Any binder to this site on the 5-formyltetrahydrofolate cyclo-ligase of Tissierellia bacterium faces a problem of mixed chemistry. Hydrophobic side chains lie among charged and polar ones, across helices, strands and loops, and covering the former risks stripping water from the latter. The binder here is a nanobody, numbered sequentially along its chain rather than by an antibody scheme. All structures and effects on binding are computed, and however reasonable they look, none has been measured.

Target sequence: MSQNEKKTIRQQILEKRGKFFVTEDVEQASCVIMNRLKDEPAYQQAQTIMCFISFGTEVDTHQFIKQALHEGKRILVPYIASKKDGMKTSEIKDFSELEIGYFNILTPKSDYLRLTEERPDLVIVPGVAFSKDGYRIGYGGGFYDRYLGDQTDPSPRIAIGFQLQVVEQVPVEPFDIAVDKLITEQTVYTFAGQEAD

Starting nanobody: QVKLEESGGGSVQAGGSLRLSCAASGHIYGLYVMGWFRQVPGKEREGVARILIGTDITWYADSVRDRFTISQDNAKNTVYLQMNSLKLEDTAIYYCTLKASFVINPSEKRYVWGQGTQVTVSS

The two are predicted to dock like this:
Amino acid sequence: MSQNEKKTIRQQILEKRGKFFVTEDVEQASCVIMNRLKDEPAYQQAQTIMCFISFGTEVDTHQFIKQALHEGKRILVPYIASKKDGMKTSEIKDFSELEIGYFNILTPKSDYLRLTEERPDLVIVPGVAFSKDGYRIGYGGGFYDRYLGDQTDPSPRIAIGFQLQVVEQVPVEPFDIAVDKLITEQTVYTFAGQEAD
Amino acid sequence: QVKLEESGGGSVQAGGSLRLSCAASGHIYGLYVMGWFRQVPGKEREGVARILIGTDITWYADSVRDRFTISQDNAKNTVYLQMNSLKLEDTAIYYCTLKASFVINPSEKRYVWGQGTQVTVSS
Repeated sequence: MSQNEKKTIRQQILEKRGKFFVTEDVEQASCVIMNRLKDEPAYQQAQTIMCFISFGTEVDTHQFIKQALHEGKRILVPYIASKKDGMKTSEIKDFSELEIGYFNILTPKSDYLRLTEERPDLVIVPGVAFSKDGYRIGYGGGFYDRYLGDQTDPSPRIAIGFQLQVVEQVPVEPFDIAVDKLITEQTVYTFAGQEAD
Repeated sequence: QVKLEESGGGSVQAGGSLRLSCAASGHIYGLYVMGWFRQVPGKEREGVARILIGTDITWYADSVRDRFTISQDNAKNTVYLQMNSLKLEDTAIYYCTLKASFVINPSEKRYVWGQGTQVTVSS
């Protein structure tokens, strides 16, 4: 599988997602996805959730994060100091602790940075494209595969995305990590082969 | 706080053309969509045209496709709706809209609407 194949799929899906973003349906689709996520036992039982802060045309996580904090959940967000150091997590206690960083992506303000190696009870996983066997194409940094792969005690992993992001196959590399579920506005995919305990 | 200033409406004979303008001011973070809805009094609002600012990605209602063109001037934070081959059924109040991908302050709105611009097409 070539990096050109991943690049082509990524470009096609990002174009489709942009076209969806300009429609009236995108907000309702995000609401449906988040309601389905809140109905998941993994969400209901989780106290500490690691969740990405959505940007661009992604499924909107901002209201979900605010609501989860209001419900008393603890929220860890991605923090990337450098590409070499990979992705770490920082706990936020209020959405106002975020600021606009490079490329208009929200990041914790320096005074509110609470880096932690705590294992979250649930990881909400982003992506550009998702296969029907639980793999994904990300934005190209490999951050989630490394973060998830480094967990000695794997957290449950639920990806969220629009149905248009689902493809038949994605190229899979040896260290790529599958998710347990994918939630779209149309359905919930459950993938076999995770922990059998 | 995002604000929208609209201009360009008026009356025209069927087959004619009009151009609407909408200028956005205030802090806008991340990606955002601008465009128009229209409403005939007593009926539901319907989307007309939208553009994802900073890209070539557009959307048009079927009823206006190939007659209306949305465009942007990023230097002025302004979008334009060129309405050609106007029909009687295009008569409506046209509302400029902006949808931001997010807001930081809780008092800010992600969805902002202009006050509306009357377009009247006569036979």

Each round edits the incumbent, the best design so far, and is judged against it.

## Round 1: L52V

L52V shortens a CDR2 leucine that rests against the target's Phe21. The edit is expected to reduce affinity sharply, and the model can no longer place the nanobody reliably. Valine probably lacks the reach to cover the aromatic ring.

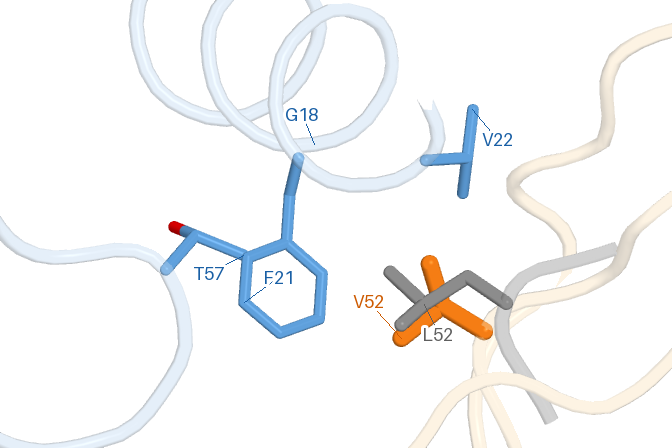
L52V beside target Gly18, Phe21, Val22 and Thr57, with the old side chain gray, the new one orange and target residues blue. In every panel, a dashed line is a polar contact in that particular model; the text goes by what most predictions agree on, which may be fewer bonds.

## Round 2: V103I

In CDR3, V103I enlarges a valine that only grazes target Phe95. Predicted affinity is essentially unchanged. Isoleucine brushes Lys66 as well as Phe95, but such glancing contacts presumably bury little surface.

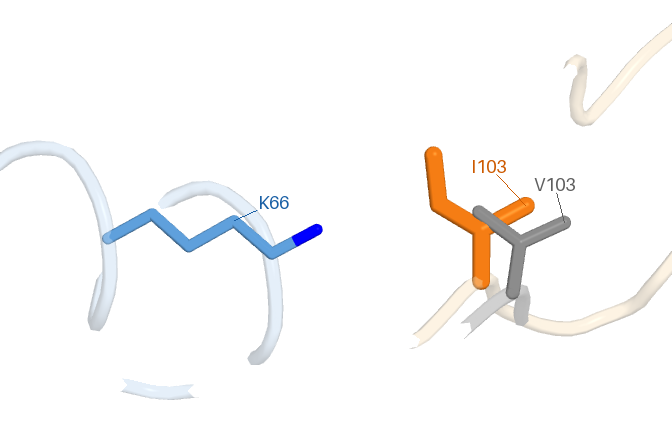
V103I near target Lys66.

## Round 3: G30H

G30H adds a side chain to a CDR1 glycine that lies just within reach of target Asn104. The variant comes out level in the prediction. Histidine does settle against Asn104, so a new contact need not bring a gain.

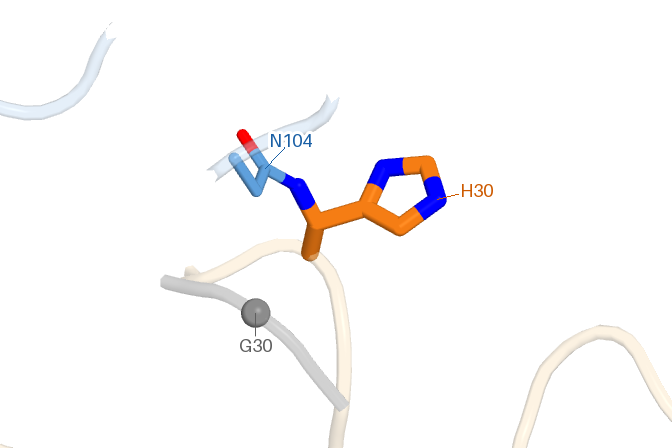
G30H with target Asn104.

## Round 4: Y29H

The neighboring CDR1 tyrosine leans on target Ile100, and Y29H gives it a smaller, more polar ring. By the model, binding is about as likely as before. Histidine keeps the Ile100 contact, suggesting that either flat ring serves.

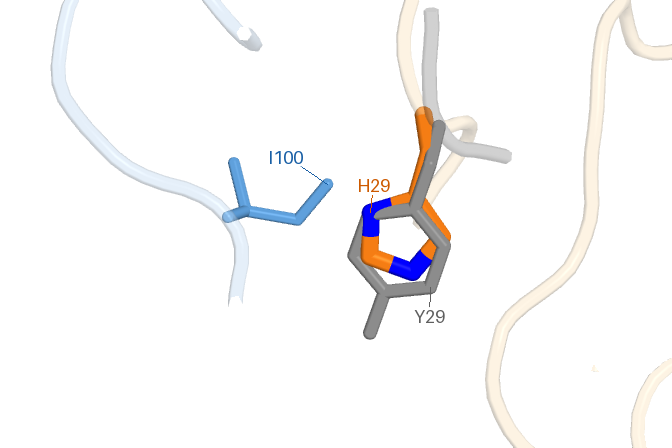
Y29H with target Ile100.

## Round 5: L31M+V33A

L31M+V33A alters two CDR1 residues: Leu31, which touches target Gly56, and Val33, which touches target Phe21 and Val22. The pair is expected to enhance affinity and becomes the incumbent.

Met31 stays on Gly56, while Ala33 retains only Phe21. In CDR2, Leu52 gains target Gly18 and Val22, and Ile57 gains Glu15. The binder's Phe37 and Arg50 leave target Glu24, at the cost of Arg50's salt bridge. A smaller residue at 33 may let CDR2 seat closer to the helix, but neither edit is tested alone.

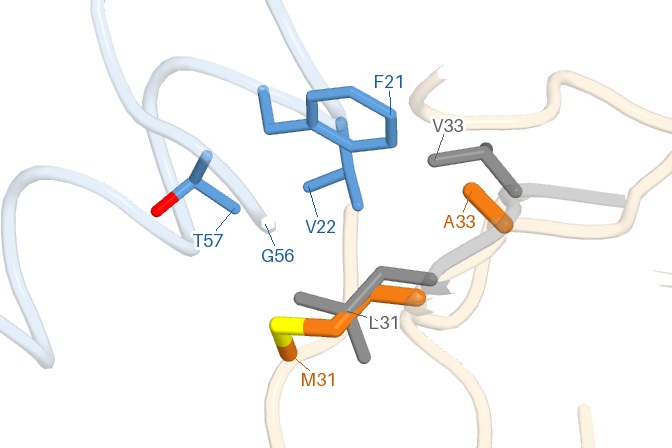
L31M+V33A with target Phe21, Val22, Gly56 and Thr57.

## Round 6: R50Y+F102I

Arg50 in CDR2 lies against target Val22 and hydrogen-bonds to its backbone, while Phe102 in CDR3 contacts target His62 and Leu106. R50Y+F102I replaces both and comes out far behind in the prediction.

Tyr50 still touches Val22 but loses the hydrogen bond, and Ile102 keeps only His62. The binder's Leu52 also leaves Gly18, and its Tyr111 stops resting on Glu27. Losing the backbone bond is a plausible cause, though the edits cannot be separated.

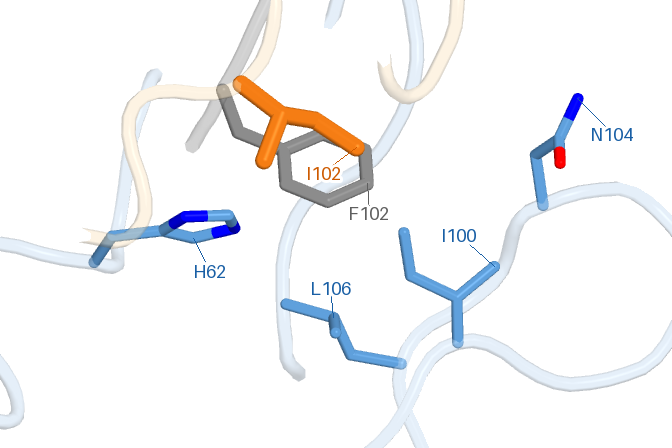
F102I with target His62, Ile100, Asn104 and Leu106.

## Round 7: L52F

L52F puts an aromatic ring in place of the leucine, which now touches target Gly18, Phe21 and Val22. By the model, this variant is much less likely to bind. Phenylalanine keeps those partners and adds Thr57, but the binder's Ile57 loses Glu15. Together with L52V, this suggests a closely fitted space in which valine falls short and phenylalanine displaces its neighbors.

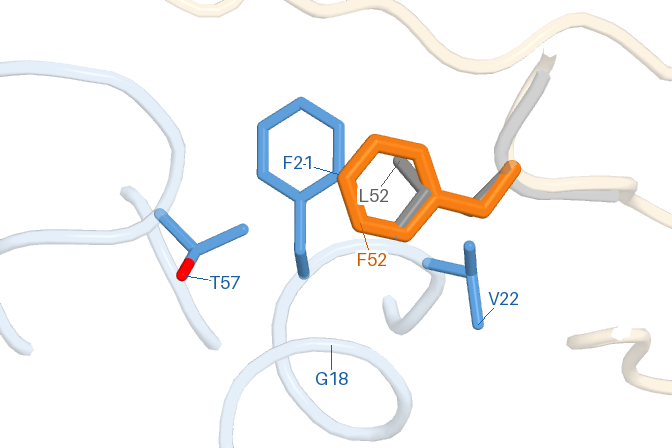
L52F with target Gly18, Phe21, Val22 and Thr57.

## Round 8: Y111L

Tyr111 in CDR3 lies against target Glu27 and hydrogen-bonds to it. Y111L removes its ring and hydroxyl, with no appreciable effect on predicted affinity. Leucine makes no lasting contact with the target, so the tyrosine's bond seems to be worth little, perhaps because water can replace it.

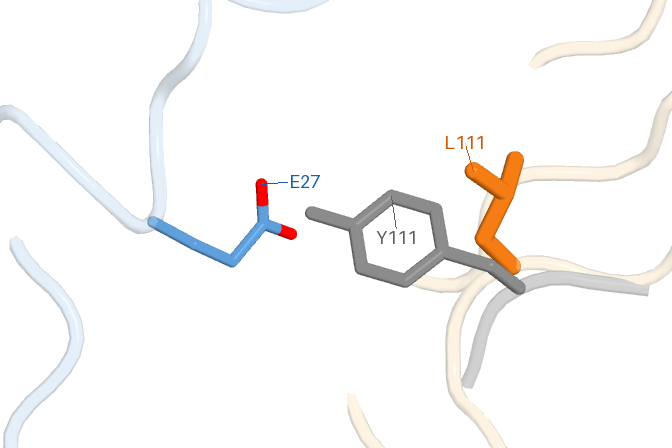
Y111L with target Glu27.

## Round 9: S101I

S101I places a branched hydrophobe where a CDR3 serine sits against target Phe21 and Gly56. A large reduction in affinity is expected. Isoleucine retains both and reaches Thr57, yet the binder's Leu52 loses Val22. As with L52F, added bulk near Phe21 appears to wedge the surfaces apart.

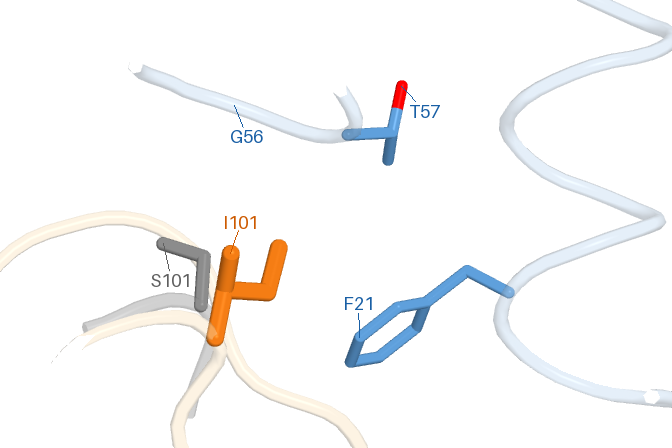
S101I with target Phe21, Gly56 and Thr57.

## Round 10: I57E+Y111L

I57E+Y111L charges the CDR2 isoleucine that lies along target Glu15, Gly18 and Lys19, and again removes the tyrosine bonded to Glu27. The variant falls far behind in the prediction, and no dependable binding geometry emerges.

Since Y111L alone is neutral, I57E is the likely cause. Glutamate would give up hydrophobic contact and bring a negative charge near Glu15, which nearby Lys19 apparently cannot offset.

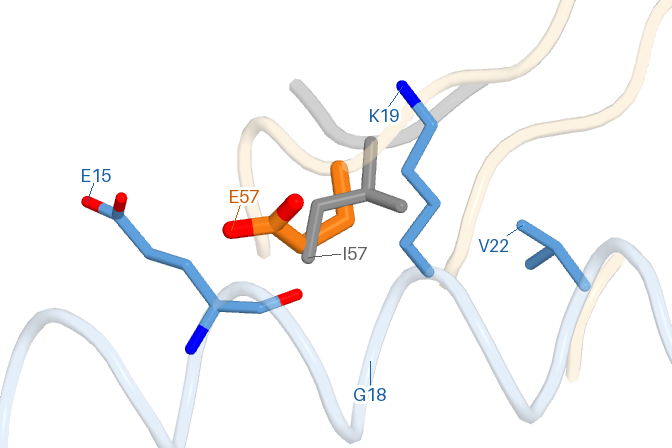
I57E with target Glu15, Gly18, Lys19 and Val22.

## Round 11: Y111K

Y111K swaps the same tyrosine, still bonded to target Glu27, for a positive side chain. The model finds binding neither more nor less likely. Lysine forms no persistent salt bridge or other target contact, reinforcing the impression that this position contributes little.

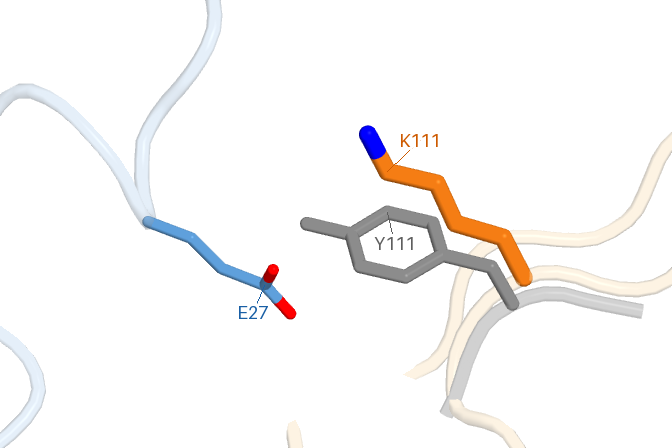
Y111K with target Glu27.

## Round 12: F102Y

F102Y adds a hydroxyl to the CDR3 ring that touches target His62 and Leu106. The prediction puts it on a par with the incumbent. Tyrosine keeps His62, loses Leu106 and gains no hydrogen bond, which suggests that the Leu106 contact is dispensable for this residue.

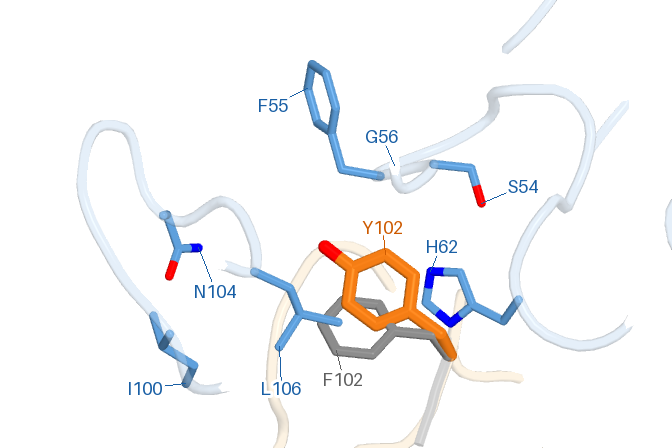
F102Y amid target Ser54, Phe55, Gly56, His62 and Leu106.

## Round 13: K99H

Lys99 in CDR3 touches target Phe21 and hydrogen-bonds to the backbone of Phe21 and Glu24. K99H exchanges its flexible chain for an imidazole. The variant comes out ahead in the prediction and is carried forward.

Histidine gives up the backbone bonds but stays on Phe21, and it both touches and hydrogen-bonds to Glu27, against which the binder's Tyr111 no longer rests. A compact polar ring may suit this boundary between aromatic and acidic surface, with less flexibility to lose on binding.

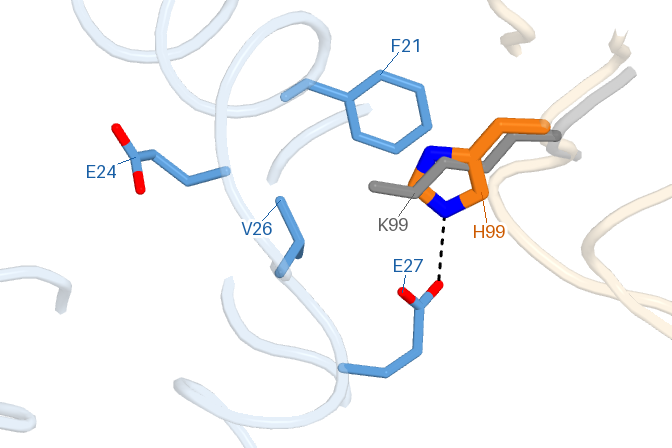
K99H with target Phe21, Glu24, Val26 and Glu27.

## Round 14: F102V

In this incumbent, Phe102 contacts target His62, Ile100 and Leu106, and F102V removes its ring. Expected affinity stays about the same. Valine merely skims Gly56 and His62, while the binder's Trp59 gains Val22. The phenyl ring therefore seems to add little, which casts suspicion on R50Y in round 6 without settling the matter.

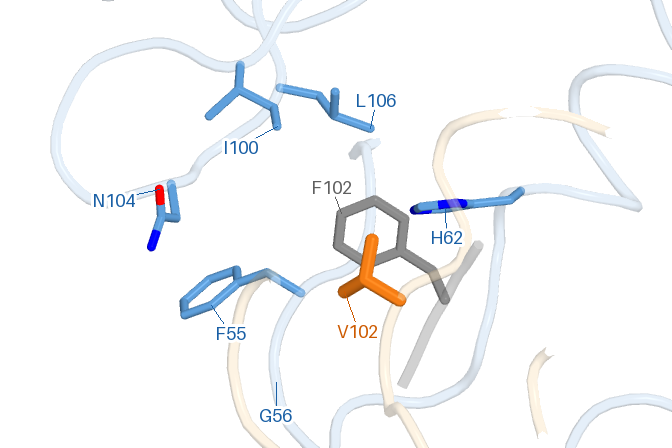
F102V amid target Phe55, Gly56, His62, Ile100 and Leu106.

## Round 15: F102H

F102H replaces that phenyl ring, next to target His62, Ile100 and Leu106, with an imidazole. This design is more likely to bind, by the model, and takes over as the incumbent.

His102 keeps His62, lies along Ser54, Phe55 and Gly56, and hydrogen-bonds to Ser54. The binder's Tyr29 gains contact with Asn104 and a bond to its backbone, and Trp59 gains Val22. With phenylalanine, tyrosine and valine roughly equivalent, the advantage probably lies in a polar group positioned to meet Ser54.

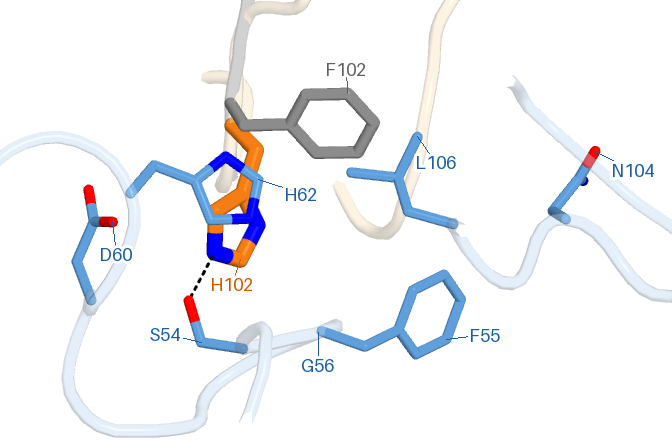
F102H amid target Ser54, Phe55, Gly56, Asp60 and His62.

## Round 16: Y29K+A100G

Y29K+A100G changes the CDR1 tyrosine, which now covers target Phe55, Ile100 and Asn104 and bonds to the Asn104 backbone, along with a CDR3 alanine that grazes target Phe21 and Glu27. The pair is expected to reduce affinity greatly.

Lys29 holds no stable contact, and Gly100 only brushes Phe21. The binder's His99 loses Glu27, and its Thr58 loses a backbone hydrogen bond to Lys19. Lysine may be a poor substitute for a ring on this largely hydrophobic patch, and glycine may loosen CDR3, but their shares are unknown.

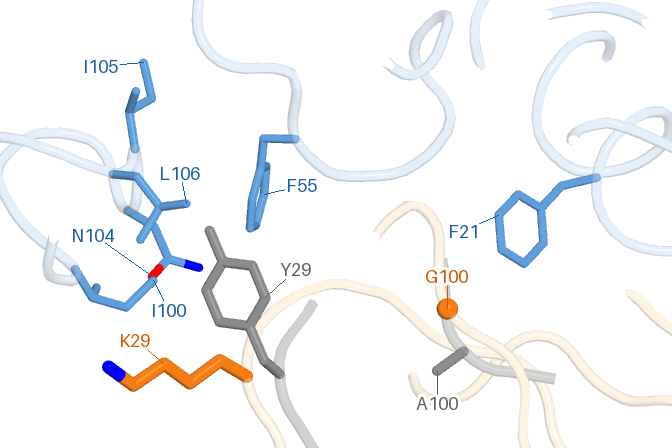
Y29K+A100G with target Phe21, Phe55, Ile100 and Asn104.

## Round 17: I104V

I104V trims a CDR3 isoleucine that touches target Leu106. The two designs come out even in the prediction. Valine preserves the contact, so the extra carbon seems unnecessary, and the incumbent stands.

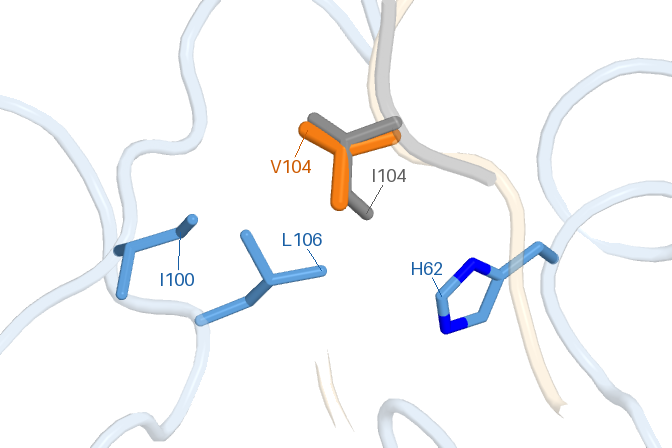
I104V with target His62, Ile100 and Leu106.

## The resulting design

The best design is that of round 15, carrying L31M+V33A+K99H+F102H. It comes out far ahead of the starting nanobody in the prediction, and its interface is modelled with confidence.

Final nanobody: QVKLEESGGGSVQAGGSLRLSCAASGHIYGMYAMGWFRQVPGKEREGVARILIGTDITWYADSVRDRFTISQDNAKNTVYLQMNSLKLEDTAIYYCTLHASHVINPSEKRYVWGQGTQVTVSS

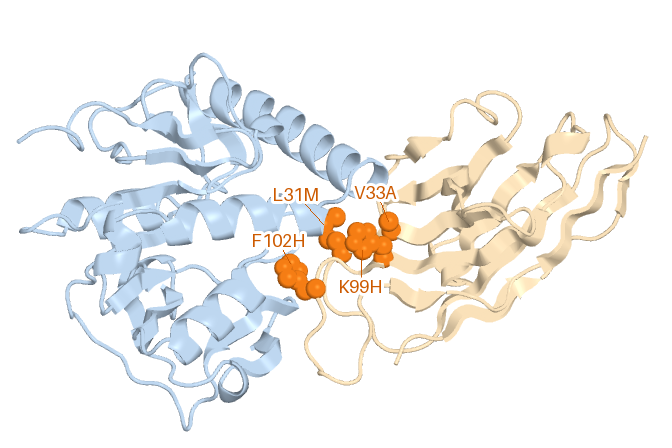
The final complex, with the target pale blue, the binder pale orange and side chains that differ from the start as orange spheres.

## What the target wants

Along the target helix from Glu15 to Val22, the predictions favor closely fitted side chains: leucine at binder position 52, isoleucine at 57 and a small residue such as serine at 101. Alanine at 33 is favored jointly with methionine at 31, which meets the target's Gly56 loop. At the polar borders, they favor histidine at 99, between target Phe21 and Glu27, and at 102, bonded to target Ser54. A ring at binder position 29 and Arg50's bond to the Val22 backbone appear worth keeping, though the evidence comes from paired edits.

Binder positions 30, 103, 104 and 111 tolerate the substitutions tried but gain nothing from them. The predictions argue against shrinking or enlarging Leu52, adding bulk at 101 and, probably, placing an acid at 57. Around target Phe21, they favor an exact fit over additional contact.